# A nanobody against a Planctomycetia recombinase domain

The target is a resolvase/invertase-type recombinase catalytic domain-containing protein from Planctomycetia.

Target sequence: MAKYYASCGSQTLTISAPTAQFAAMRLIDEIMAAHVWIYDDASMSEQTRRDHLVLEALLHLGATVCVSQRGLGRNDEGEFGVPELLDEWHKLMMGLTQMTIAVGLTQRRVLPPAIDSTNSPNNPR

Starting nanobody, numbered sequentially along the chain: QVQLVESVGGLVQPGDSLRLSCAASGPISELNAMAWFRQVPGKEREFVSHIRKSGKTGYADSVEGRFTISRDSAKRTVYLQMNTLAPEDTAAYYCAANTGRYVGGSDPDVYASWGQGTLVTVSS

Backbone model:
Amino acid sequence: MAKYYASCGSQTLTISAPTAQFAAMRLIDEIMAAHVWIYDDASMSEQTRRDHLVLEALLHLGATVCVSQRGLGRNDEGEFGVPELLDEWHKLMMGLTQMTIAVGLTQRRVLPPAIDSTNSPNNPR
Amino acid sequence: QVQLVESVGGLVQPGDSLRLSCAASGPISELNAMAWFRQVPGKEREFVSHIRKSGKTGYADSVEGRFTISRDSAKRTVYLQMNTLAPEDTAAYYCAANTGRYVGGSDPDVYASWGQGTLVTVSS
């Protein structure tokens, strides 16, 4: 665990994390927390969900997440591309949805349980 | 793999300036950052400067204000302008390139490709 300073656009976070990637993902998660409802909307197609995610990202995220242990702008500062982090974050949200369904919790931003299906179709509507 | 070729270094006097260049070739579409490191024999390789695909730069404290990293519009060549050179700047200078998702930083392990090095000597 190390201390990281992370920034994306005007948003910043200081956090203890095992890696720079974890710190960057935590900042993405903190910014996008208000927008996770798209994973709870049973009527939303996968394509519509991705389109909405991209629009929210354009509104709330910069192009990169900068991370440093010494402080933002210091010589150890590196960066991640937001498109790649957002794709990973989306996959984590979809995985959390699958886990929630598997343990009988259907309220946390999950695809709708299809009648008589153990795996939801990609486009349930 | 990206290949890197540094310009010829030089022998200069204290207070002089020198400009190094590094040309990248090969699969450069994955090139996310380029950097300069330097090494004095018997010592660890020292970070000098990097420039990221975004245009952001970083400098070691020992060179900040004296050295400037830049890149051409095609992003195939990186330059290191070294001003106010001192004998402690004498080293082999290495160009490095990063193709991974975490780009920049001062850790040499982030950089996957390296040039052969070029000698800069600042006379005492």

All structures and binding effects here are computed rather than measured, and may be mistaken.

## CDR3 along the target strand

Q: Is G105N, in the binder's CDR3, affinity-enhancing, affinity-reducing or affinity-neutral?

A: Affinity-reducing, by prediction. G105 makes a backbone-to-backbone hydrogen bond with target E77, and with asparagine no reliable pose emerges. This close approach may leave little room for a side chain. The starting design remains the template, the best design so far.

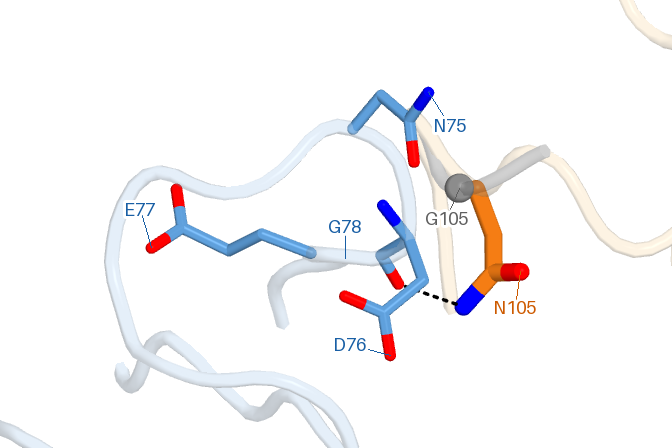
G105N near target N75, D76, E77 and G78, with the old side chain gray, the new one orange and target residues blue. Throughout, dashed lines are the polar contacts of just the one model drawn; a bond that most other predictions lack is treated as absent in the text.

Q: Say we engineer Y102H into CDR3. Gain, loss or no real change in binding?

A: A predicted loss. Y102 packs against target A20, G78, E79 and F80 and hydrogen-bonds to the backbone of V67 and G78. The histidine candidate has no dependable pose, perhaps because its smaller ring cannot both fill that space and reach the backbone.

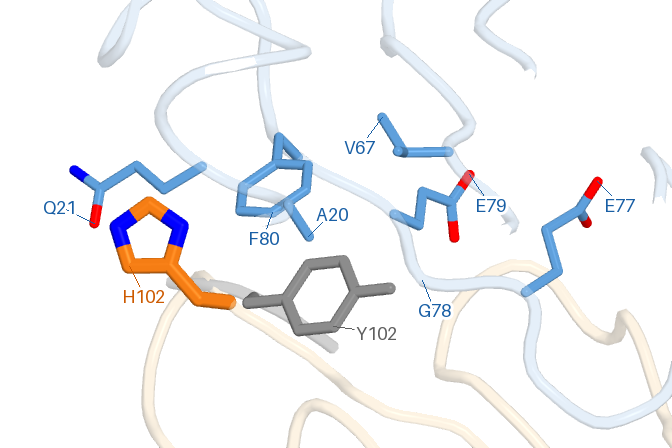
Y102H with target A20, V67, G78, E79 and F80.

## Position 54 in CDR2

Q: Does binding rise after S54W?

A: Yes, predicted binding rises sharply. Serine hydrogen-bonds to target E79, whereas tryptophan lies against T64, E79, F80 and G81. The broad indole ring probably buries enough surface to outweigh both the lost hydrogen bond and the loss of binder Y102's packing on E79. S54W joins the template.

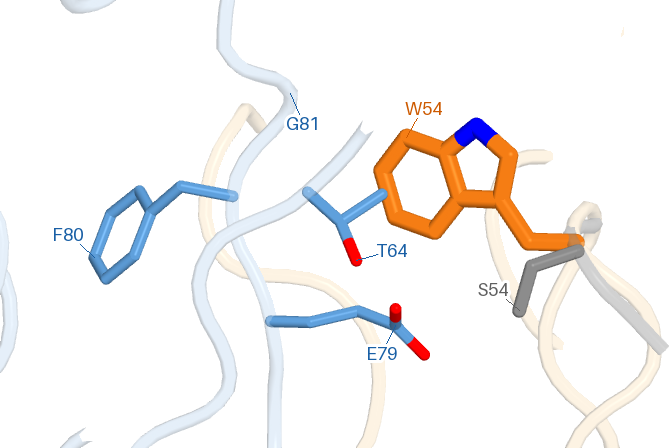
S54W with target T64, E79, F80 and G81.

## Charged and polar positions in CDR2 and CDR3

Q: If the binder carried R101A in CDR3, would its binding get stronger?

A: No, it is expected to weaken greatly. R101 forms a salt bridge with target E88, on a helix. Alanine has neither the charge nor the reach for this, which may be why the candidate finds no convincing pose.

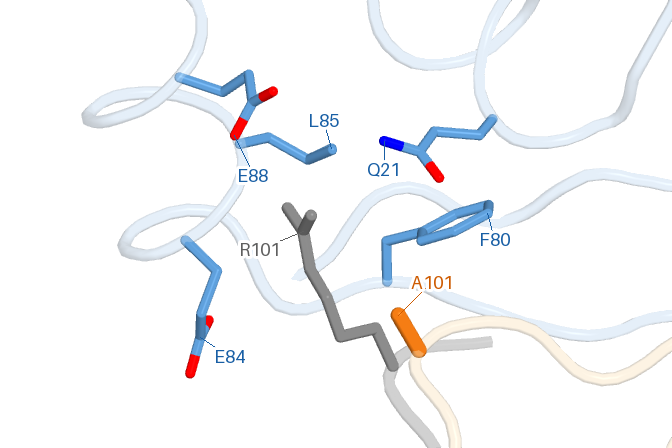
R101A laid onto the earlier design's pose, near target F80, E84, L85 and E88.

Q: Would K56L, in CDR2, disrupt binding to the target?

A: Yes, severely, in the model. K56 rests against target C66, and the leucine candidate cannot be placed with confidence. A flexible, positive side chain may suit the acidic surroundings of target E77 and E79 better than a branched, uncharged one.

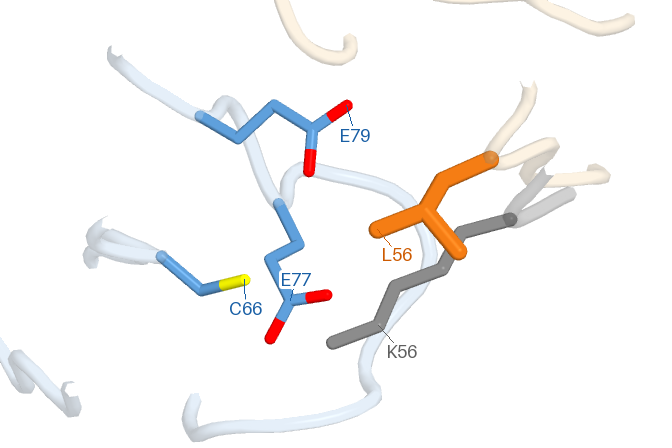
K56L with target C66, E77 and E79.

Q: With N98A in CDR3, would the binder hold the target more firmly?

A: No, much less firmly, by prediction. Neither side chain keeps steady contact with the target. Elsewhere, binder Y102 regains packing on target E79 while binder R52 loses packing on E77. These small changes hardly explain the drop, though N98 may help shape the loop.

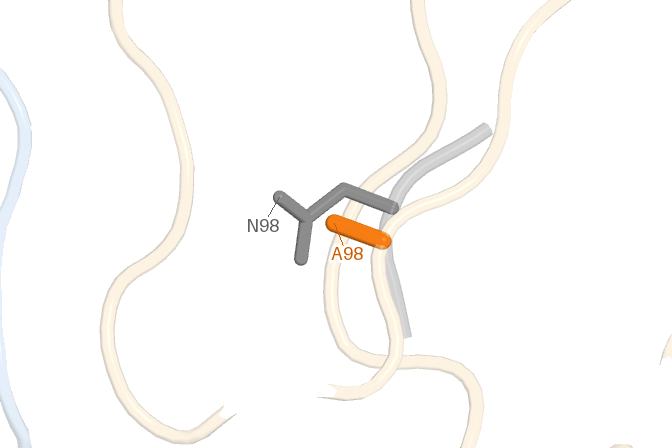
N98A, with no target residue close enough to draw.

Q: How would you categorise R52Y in CDR2: enhancing, reducing or neutral for affinity?

A: Strongly reducing, as computed. R52 packs against target E77 and E79 and forms salt bridges with both, while tyrosine only packs on G78 and E79. Binder K56 leaves target C66 for a salt bridge with E79, and binder V103 gains packing on E79. However, the hydrogen bonds from binder Y102 to target G78 and from binder G105 to target E77 disappear. Arginine's charge seems to help hold this whole arrangement together.

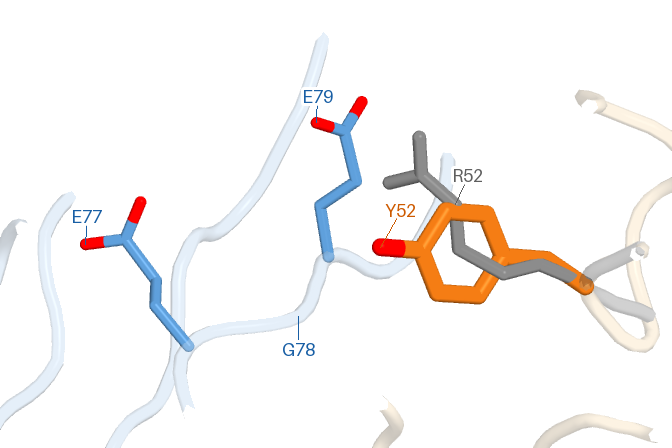
R52Y with target E77, G78 and E79, the old binder laid onto the new pose.

Q: Say we put R52H there instead. Gain, loss or no real change?

A: A large predicted loss, with no trustworthy pose. Histidine is shorter than arginine and mostly uncharged at neutral pH, so it is unlikely to replace the salt bridges to target E77 and E79.

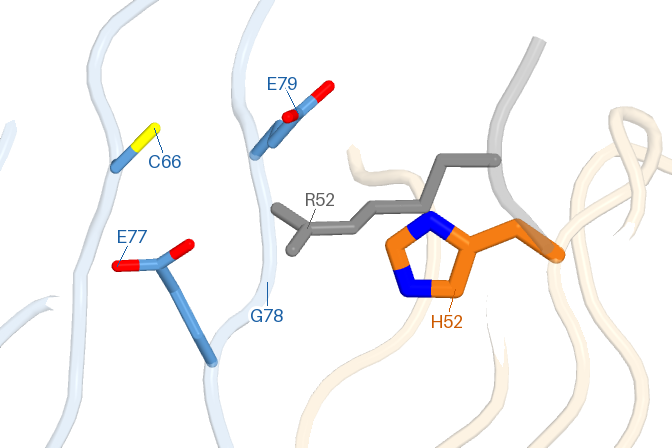
R52H with target C66, E77, G78 and E79.

## Around the target's N75–E77 loop

Q: Does binding rise with S106Q in CDR3?

A: No, predicted binding falls steeply. Serine only grazes target N75 and D76, while glutamine packs on both and hydrogen-bonds to N75. Binder R52 also gains a hydrogen bond to the target's E77 backbone. But the binder's framework residue F47 loses target N75, and its K56 loses C66. The longer side chain may disturb the fit, though the contacts do not settle why the cost is so high.

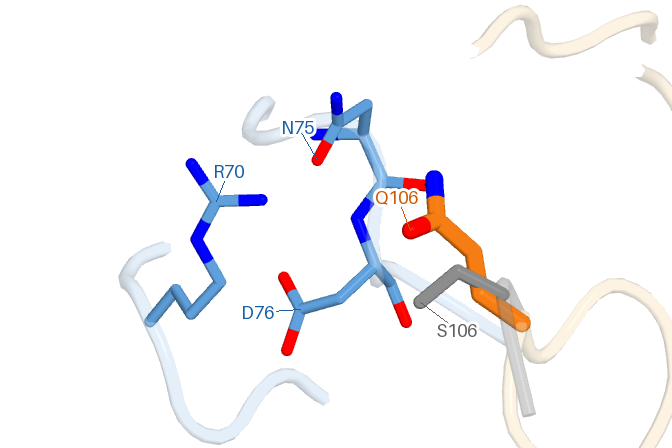
S106Q with target R70, N75 and D76.

Q: If the binder carried R52G, would it bind more strongly?

A: No, modelled binding is far weaker, and the pose is uncertain. Glycine removes the side chain that pairs with target E77 and E79. Since tyrosine, histidine and glycine all fare badly, the likely common cause is the missing long, positive side chain.

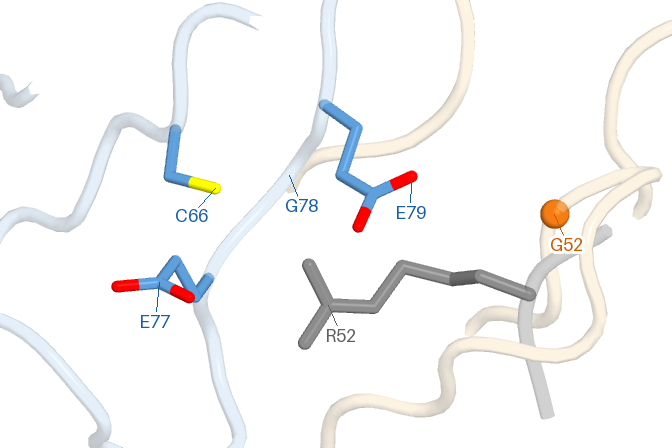
R52G with target C66, E77, G78 and E79.

Q: Would Y59D, in CDR2, disrupt binding?

A: No, predicted binding looks undisturbed. Y59 only brushes target N75, and D59 hydrogen-bonds to it through its own backbone, which needs no particular side chain. Binder K56 loses its contact with target C66 at no evident cost, so that contact alone probably does not explain the K56L result. The template keeps Y59.

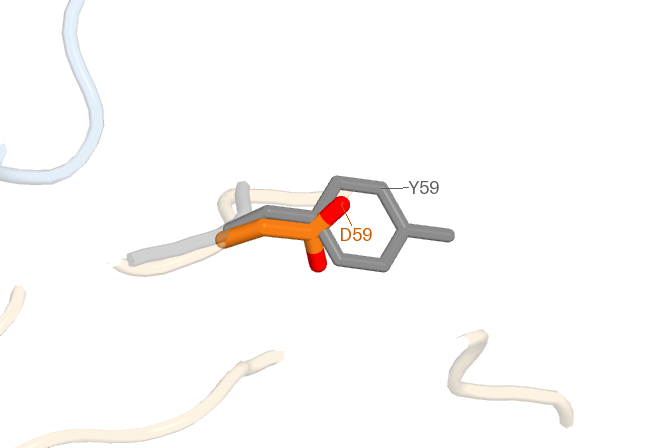
Y59D, with no target residue close enough to draw.

Q: With G105H in CDR3, would the binder grip the target more firmly?

A: No, it is predicted to grip far less firmly. Like asparagine, histidine yields no credible pose where glycine hydrogen-bonds to the backbone of target E77. Both results suggest a need for glycine's small size or backbone flexibility.

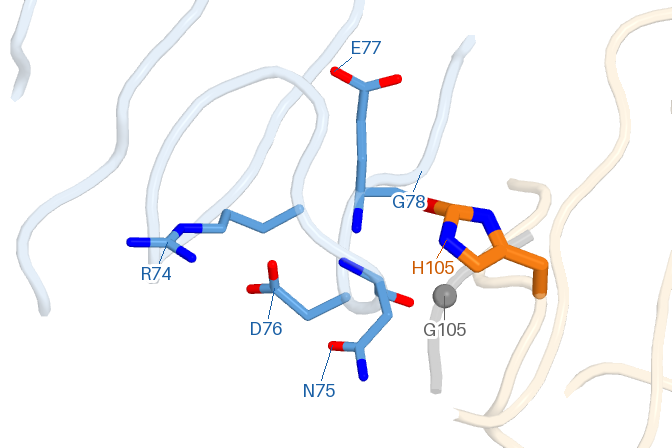
G105H with target R74, N75, D76, E77 and G78.

## Side chains across CDR3

Q: Is V110L affinity-enhancing, affinity-reducing or affinity-neutral?

A: Affinity-enhancing, according to the prediction. Neither valine nor leucine touches the target consistently. Binder Y102 regains packing on target E79, but that also happens with N98A, so the contacts do not explain the gain. Leucine might support the loop's shape better. V110L joins S54W in the template.

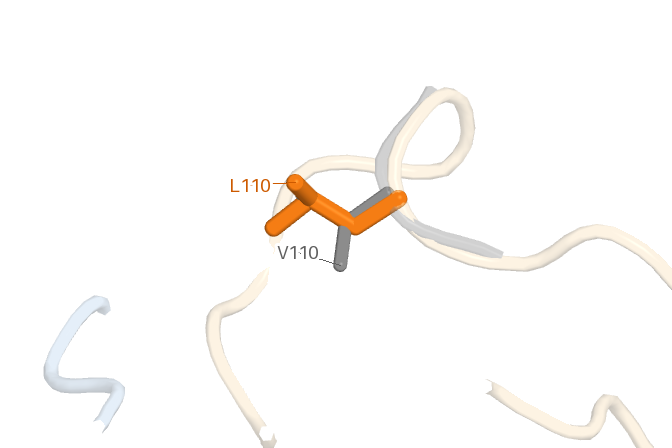
V110L, with no target residue close enough to draw.

Q: Say we engineer V103W into the binder. Gain, loss or no real change?

A: A heavy predicted loss. Tryptophan keeps valine's backbone hydrogen bond with target E79 and adds packing on T64, E79 and G81. Meanwhile, binder W54 loses its contacts with target F80 and G81. The two tryptophans appear to compete for the same patch.

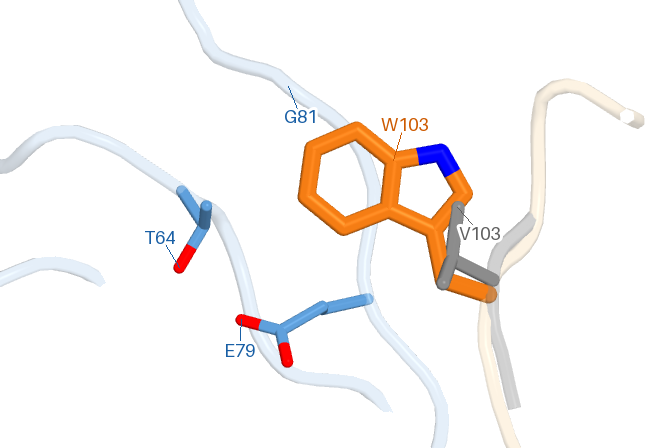
V103W with target T64, E79 and G81.

Q: Does binding rise when R101A is made on the template that now includes V110L?

A: No, computed binding again falls sharply. R101 packs on target F80 and forms a salt bridge with E88. With alanine the pose shifts, and A101 packs on target E84 and L85 and makes a backbone hydrogen bond with G81. Binder V103 gains packing on target E79 and F80, and binder G104 a backbone bond with E79. However, binder F47 leaves target N75, and binder R52 loses both its packing and its salt bridge with E77. The new contacts apparently cannot replace the charged anchors.

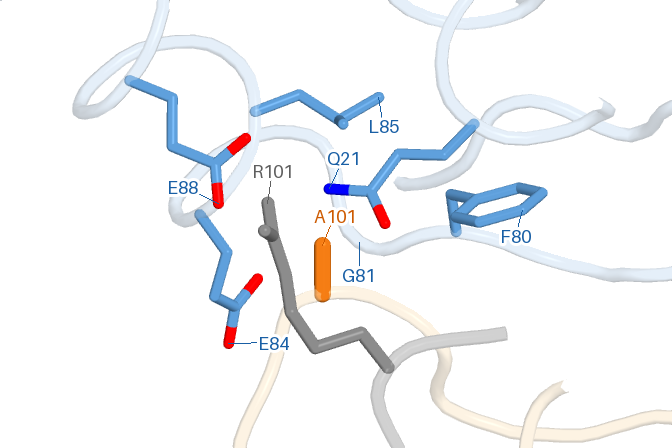
R101A with target F80, G81, E84, L85 and E88.

## CDR2 at the edge of the interface

Q: If the binder carried Y59F, would its binding get stronger?

A: No, it is expected to stay about the same. In this template Y59 hydrogen-bonds to target N75 through its backbone, while F59 makes only marginal contact. Together with Y59D, this suggests that the side chain matters little. The template is unchanged.

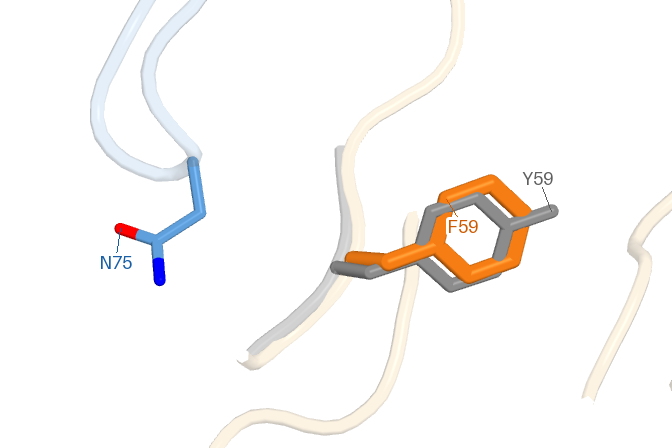
Y59F beside target N75.

## What this target wants from a binder

The best design carries S54W+V110L. It is predicted to bind far better than the start, with moderate confidence in its interface.

Final sequence: QVQLVESVGGLVQPGDSLRLSCAASGPISELNAMAWFRQVPGKEREFVSHIRKWGKTGYADSVEGRFTISRDSAKRTVYLQMNTLAPEDTAAYYCAANTGRYVGGSDPDLYASWGQGTLVTVSS

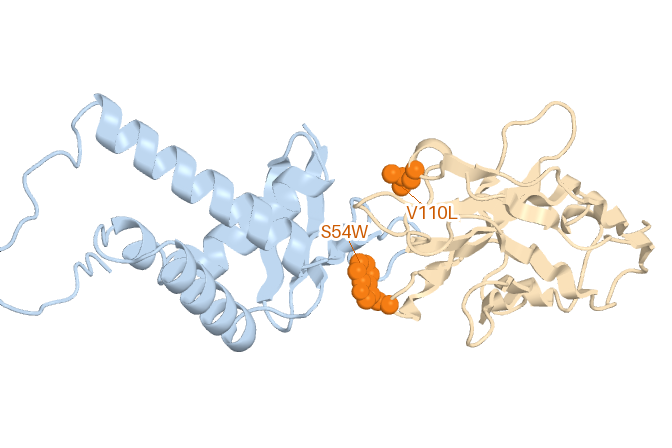
The final complex, with the target pale blue, the binder pale orange and the side chains that differ from the start as orange spheres.

The predictions favor a binder built around the target's E77–G81 stretch. They favor long, positive side chains at binder R52, for target E77 and E79, and at binder R101, for target E88. Binder position 54 does best with the large aromatic tryptophan over target T64, F80 and G81. Binder Y102 supplies both ring packing and hydrogen bonds to the target backbone, while V103 and G105 pair their backbones with target E79 and E77.

Around that core, the predictions favor keeping binder K56 and N98 and using leucine at 110, for less certain reasons. Binder position 59 accepts aspartate or phenylalanine. They argue against removing the positive charges, shrinking the ring at 102, adding a side chain at 105, or adding bulk at 103 or 106, where new contacts come at the expense of existing ones.